The target is a DUF4406 domain-containing protein from Eubacteriales: MKRPVYLAGSIAKDPNYRVKFVRAEAALRKKGYNVLNPALLPEGLTRAEYMRICISMIDVAAAVFALPDAGESAGAQVELAYCRYIGKPVVELEEDRA

The starting design is an 84-residue helical minibinder: DDDDDETAEYFLRFLKRFLRFFKRLKKALKKLKKENGEDAEEVEEDVKNASEFLKIFLEYMEEEFGGNDDVARARRMLDSLANQ

A model of the two together, with the target as the first chain:
Amino acid sequence: MKRPVYLAGSIAKDPNYRVKFVRAEAALRKKGYNVLNPALLPEGLTRAEYMRICISMIDVAAAVFALPDAGESAGAQVELAYCRYIGKPVVELEEDRA
Amino acid sequence: DDDDDETAEYFLRFLKRFLRFFKRLKKALKKLKKENGEDAEEVEEDVKNASEFLKIFLEYMEEEFGGNDDVARARRMLDSLANQ
């Protein structure tokens, strides 16, 4: 029933990106959120095709949660700028909440 | 290949819509500043956010679809609007 949230962060420059996205999703689910997690998308698409899907996820999400490293990724920078343009709420996740 | 062409076409339509919207915002801002300055600040913030997105998105598209004539044309359009 509750509208999901989107999880933004760096994938291309982090070979262990799945771990941080899975951890962040688990933390959000514990707080009662449903999560649109881009790290779960299958392999085999181009970068542009992933971006097309991810923009659509942001469109329908209630909010975007940004991992601490989101500013380091060109794709995430596009996503966050899109959020500012369309007025989508963005919440920054802190690593010290472990 | 055909999927890459379709994706490029999708993003170009997306970009064209934002550029048309940006042009309308800039025109509205100039009109508001001429007639009454009080409401211009809200439109100016929208212009700023749209400009930032368009610049970042165009950089991304230039990297992904480098050499595409329509992307180059969109860059020239954005640069023209930014100088108004």

The site is mostly helical and draws on two stretches of the target. One supplies Thr46, Arg47, Ala48, Glu49, Met51 and Arg52, the other Gln77, Val78, Ala81, Tyr82, Arg84 and Tyr85. All structures and outcomes here are computed rather than measured, so real binding may differ. Each design is made from the current lead, initially the starting design, which cannot be placed on the target with confidence.

## Design 1

Asp4His leaves predicted binding about the same. The change removes a negative charge near the start of the binder's first helix, but neither version has a reliable placement from which to read contacts. The starting design remains the current lead.

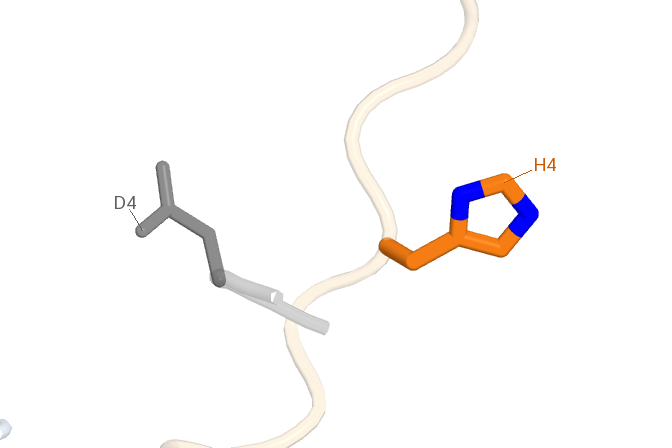
Asp4His, with the old binder laid onto the new pose, the old side chain gray and the new orange; target residues, blue in close-ups, are too distant to be drawn here. In every panel, a dashed line is a polar contact in that particular model; the discussion ignores those that don't recur across predictions.

## Design 2

Asp4Glu + Phe14Val + Phe21Leu + Phe53Trp gives a poorer predicted binder. The binder's first helix loses two aromatic rings, while a ring on its second grows. The complex is still uncertain, so contacts cannot explain the decline, and the changes are dropped.

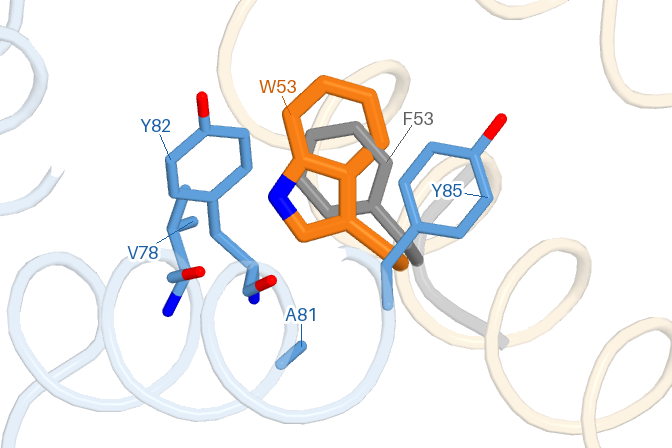
Phe53Trp beside target Val78, Ala81, Tyr82 and Tyr85.

## Design 3

With Phe18Glu, predicted binding is far stronger, and this design becomes the current lead. The binder now takes a well-defined position, with Glu18 of its first helix lying against target Tyr85 and hydrogen bonding to it. A carboxylate can accept a hydrogen bond from a tyrosine hydroxyl much better than a phenyl ring can, which may help settle the binder in place.

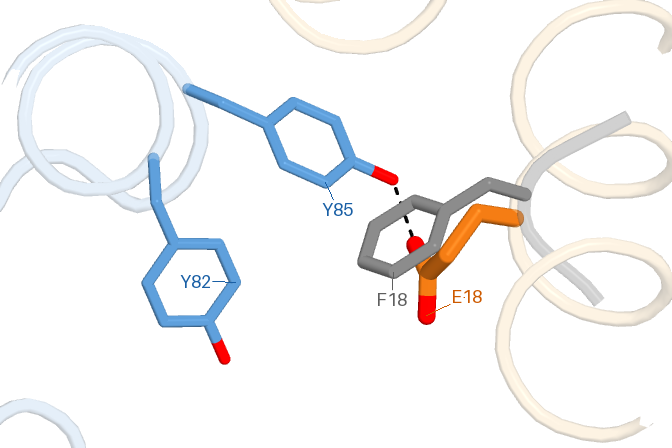
Phe18Glu with target Tyr82 and Tyr85.

## Design 4

Ala50Asn + Tyr60Phe makes predicted binding far weaker and is discarded. On the binder's second helix, Asn50 adds a hydrogen bond to target Tyr85, which alanine simply rested against. Phe60 loses tyrosine's hydrogen bond to the target's Arg47 backbone, but keeps Met51 and Val78 and adds Ala48. Binder Glu63 gains a salt bridge to Arg47. Crowding at position 50 could outweigh these gains, though neither change is tested alone.

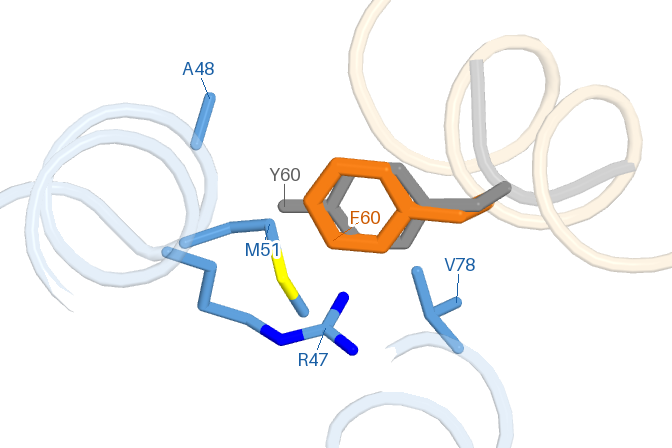
Tyr60Phe among target Arg47, Ala48, Met51 and Val78.

## Design 5

Phe53Asn yields a much poorer predicted binder. In the current lead, Phe53 projects from the second helix onto target Ala81, Tyr82 and Tyr85. With small, polar asparagine there, the binder no longer docks reliably, probably because this patch needs a broad nonpolar partner.

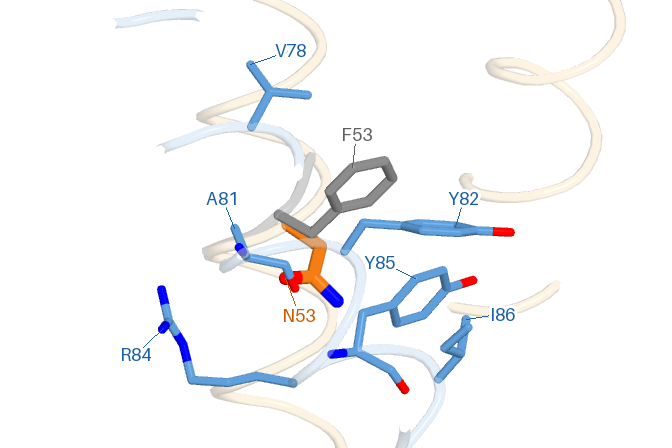
Phe53Asn laid onto the earlier design's pose, near target Ala81, Tyr82 and Tyr85.

## Design 6

Predicted binding is far weaker after Thr7Tyr. Thr7, on the binder's first helix, sits against target Ala48, whereas tyrosine touches and hydrogen bonds to target Glu49 instead. Binder Asp3 also ceases to lie close to the like-charged Glu49. Both effects look helpful, so the cost may come from replacing a compact fit at Ala48 with a bulky ring. Thr7 stays.

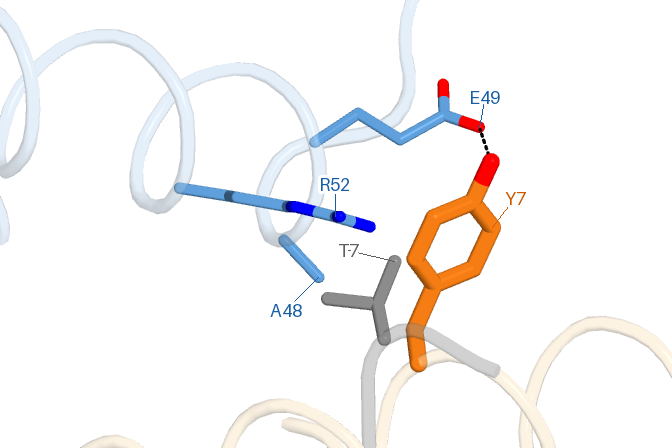
Thr7Tyr beside target Ala48, Glu49 and Arg52.

## Design 7

Phe53Tyr produces a far poorer predicted binder. Only a hydroxyl is added to the ring that meets target Ala81, Tyr82 and Tyr85, yet the binder's placement becomes uncertain. The patch may offer neither room nor a hydrogen-bond partner for that polar group.

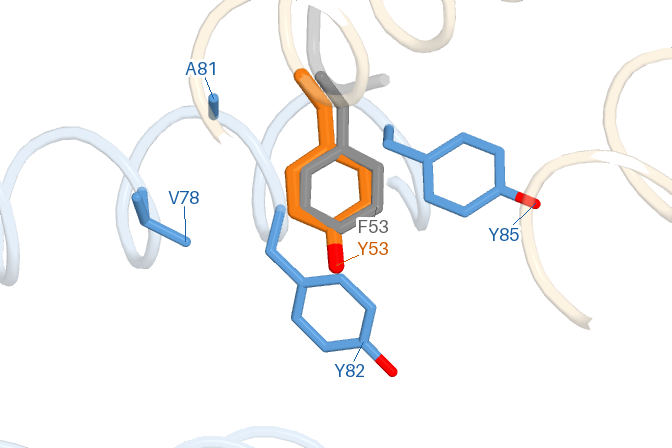
Phe53Tyr with target Val78, Ala81, Tyr82 and Tyr85.

## Design 8

Tyr60Trp + Gln84Ser strengthens predicted binding, and both changes enter the current lead. Binder Trp60 gives up the hydrogen bond to the target's Arg47 backbone but covers Ala48 as well as Met51 and Val78, while binder Phe11 loses touch with Ala48. The binder's last residue, 84, has no consistent target contact in either form. The broader ring on a nonpolar surface is thus the likelier cause, although it is not isolated.

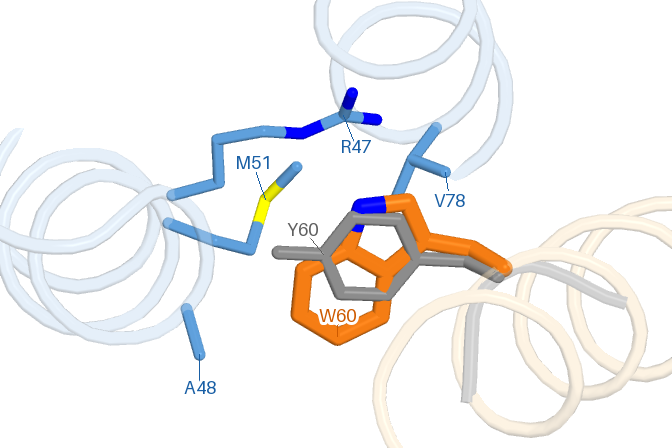
Tyr60Trp among target Arg47, Ala48, Met51 and Val78.

## Design 9

Phe21Leu + Asn49Val + Glu52Arg + Phe65Gln is a poorer predicted binder and is set aside. The binder loses the contacts of Phe21 with target Tyr85 and of Phe65 with target Ala48. Its Val49 still meets target Arg84, but its new Arg52 brings a positive charge near that same arginine. Lost packing and repulsion may both contribute.

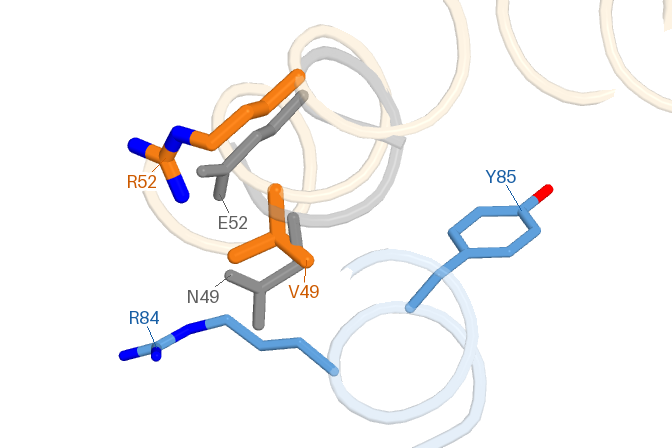
Asn49Val + Glu52Arg near target Arg84 and Tyr85.

## Design 10

Phe11Leu + Asn49Leu + Ile56Leu + Glu64Arg weakens predicted binding, so the current lead stands. Binder Glu64 forms a salt bridge with target Arg47, and arginine turns this into a meeting of like charges. Binder Leu11 trades target Met51 and Arg52 for Ala48, Leu56 only grazes the Val78 region, and Leu49 stays against Arg84.

Elsewhere, binder Phe57 and Trp60 gain contact with target Val78 and Arg47 respectively, while Phe65 leaves Ala48. The charge reversal is a plausible cause, but one among several.

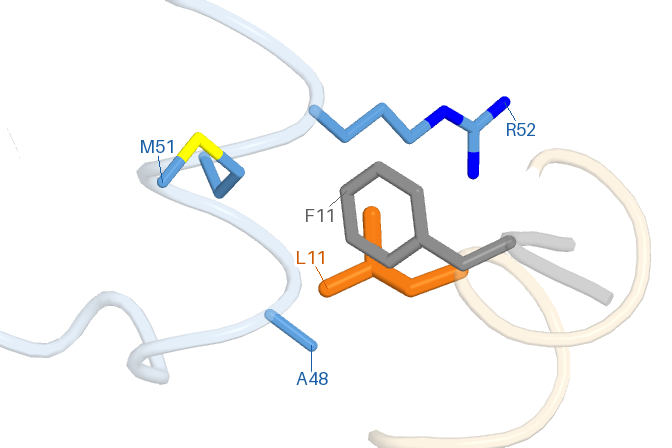
Phe11Leu with target Ala48, Met51 and Arg52.

## Design 11

With Tyr10His + Ala50Lys + Glu52Leu + Glu64Asp, predicted binding is far weaker, and nothing is kept. Binder Lys50 hydrogen bonds to the backbone of target Tyr85, but binder Phe21 loses that tyrosine, perhaps through crowding. The shorter Asp64 retains the salt bridge to target Arg47 without the packing, and binder Glu63 adds another. Binder His10 still touches target Arg52, while Leu52 loses a faint contact with target Arg84. No single change can be blamed.

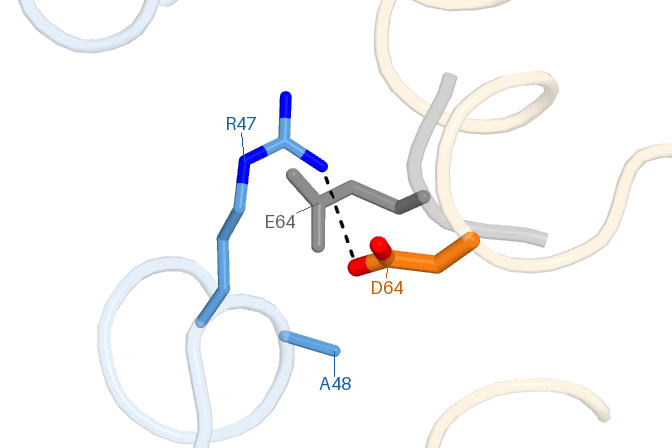
Glu64Asp beside target Arg47 and Ala48.

## Design 12

Tyr10His + Asn49His + Phe57Leu + Val71Ile is a better predicted binder and becomes the current lead. Binder His49 preserves the packing against target Arg84 and adds a hydrogen bond to its backbone. His10 rests on target Arg52 as tyrosine did. Leu57 gives up a glancing contact with target Val78, and position 71, on the third helix, still has no lasting contact. Binder Asp3 is also no longer close enough to target Glu49 to suggest repulsion. The new bond and this relief may both help, but the four changes share the credit.

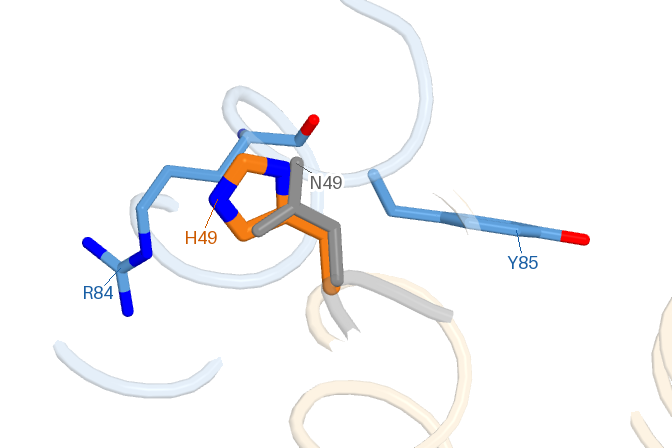
Asn49His with target Arg84 and Tyr85.

## Design 13

Glu18Arg + Phe21Met + Ala50Leu + Phe65Tyr gives much weaker predicted binding and is dropped. Binder Arg18 hydrogen bonds to target Tyr85 but no longer lies against it, while Met21 and Leu50 both maintain contact there. Tyr65 only brushes target Ala48, though binder Phe11 and Trp60 gain target Ala48 and Ala74 respectively. Three changes surround one tyrosine, suggesting a poorer fit even where contacts survive.

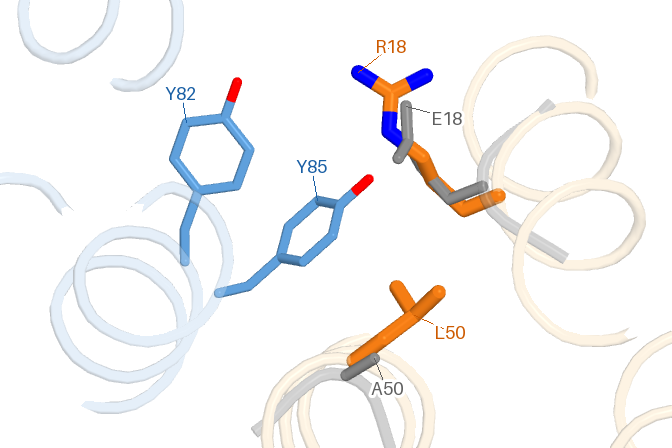
Glu18Arg + Ala50Leu near target Tyr82 and Tyr85.

## Design 14

His10Glu + Phe21Trp + Phe53Trp + Ile56Tyr makes a far poorer predicted binder. In the current lead, His10 meets target Arg52, Phe21 and Phe53 share target Tyr85, and Ile56 touches target Val78. The variant has no dependable placement. Three enlarged side chains may overfill the interface, but no new contacts are available to confirm this.

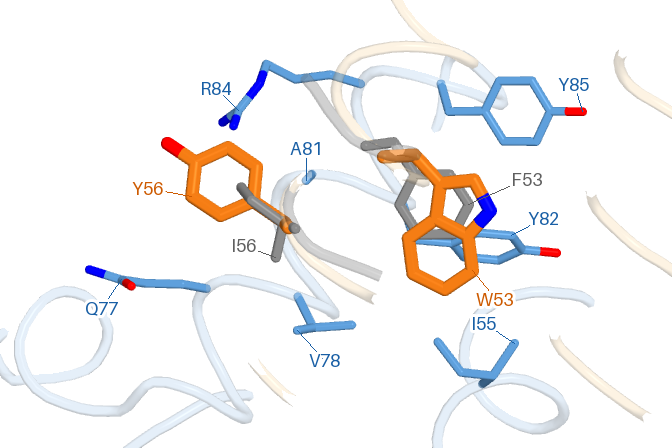
Phe53Trp + Ile56Tyr with target residues including Val78, Ala81, Tyr82 and Tyr85.

## Design 15

After Asp3Glu, predicted binding is essentially unchanged, and the current lead is retained. Either acid at the tip of the binder's first helix only skims target Glu49, so a longer side chain of the same charge appears to matter little.

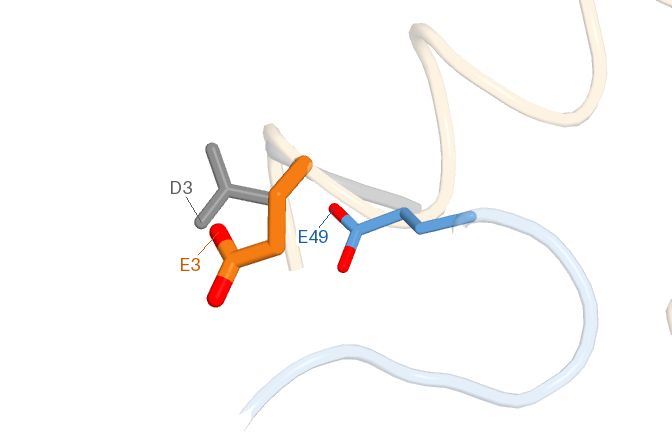
Asp3Glu beside target Glu49.

## Design 16

Predicted binding is weaker with Glu18Arg + His49Asp. Binder Arg18 still touches target Tyr85, and Asp49 still touches target Arg84, but both hydrogen bonds disappear, while binder Trp60 gains target Ala74. The lost bonds plausibly explain the decline, though their shares are unknown. Neither change is kept.

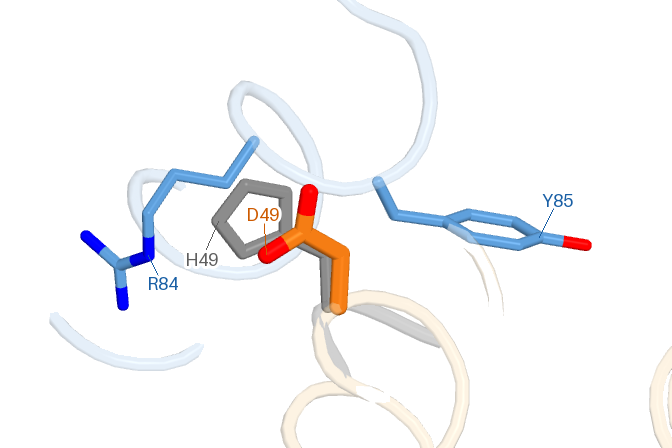
His49Asp with target Arg84 and Tyr85.

## Design 17

Phe53Leu is a far poorer predicted binder. Leucine reaches the same target residues, Ala81, Tyr82 and Tyr85, and binder Ile56 and Trp60 even gain target Gln77 and Ala74 respectively. Contacts alone do not explain the loss. A flat ring probably fits against the two tyrosines in a way that a branched side chain cannot.

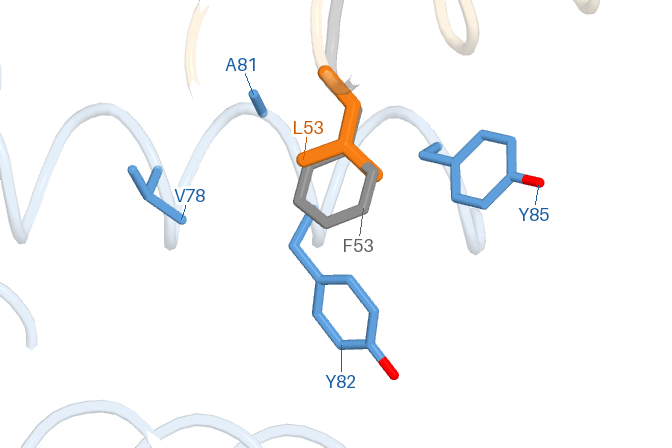
Phe53Leu among target Val78, Ala81, Tyr82 and Tyr85.

## What the predictions favor

Design 12 is the best overall, with far stronger predicted binding than the start. It carries Tyr10His + Phe18Glu + Asn49His + Phe57Leu + Tyr60Trp + Val71Ile + Gln84Ser.

Its sequence is: DDDDDETAEHFLRFLKRELRFFKRLKKALKKLKKENGEDAEEVEEDVKHASEFLKILLEWMEEEFGGNDDIARARRMLDSLANS

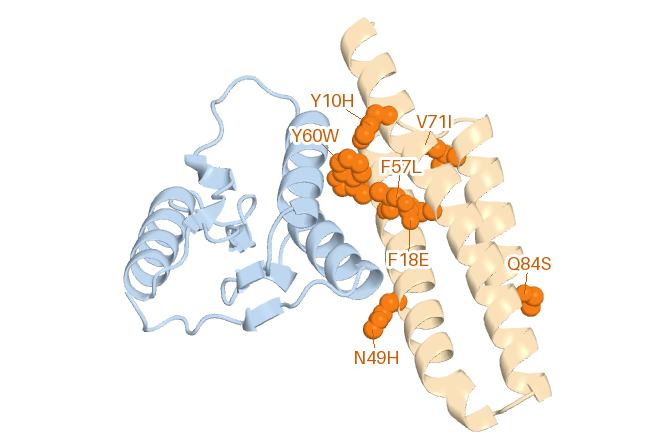
The final complex, with the target pale blue, the binder pale orange and side chains that differ from the start as orange spheres.

The predictions favor a close fit around target Tyr85. The clearest evidence, from single changes, supports glutamate at binder position 18, hydrogen bonding to that tyrosine, and phenylalanine at 53, against target Ala81, Tyr82 and Tyr85. Compact threonine at 7 is also preferred to tyrosine beside target Ala48.

Grouped changes more tentatively support a small Ala50 and an aromatic Phe21 beside target Tyr85, a broad Trp60 over target Ala48, Met51 and Val78, His49 bonding to the target's Arg84 backbone, and an acidic Glu64 opposite target Arg47. Binder His10, Phe11, Phe14, Ile56 and Phe65 complete the packing.

The predictions argue against polar, hydroxylated or aliphatic replacements for binder Phe53 and, less certainly, against bulk at position 50 or positive charges facing target Arg47 and Arg84. They give no reason to add a hydrogen bond at the expense of existing packing.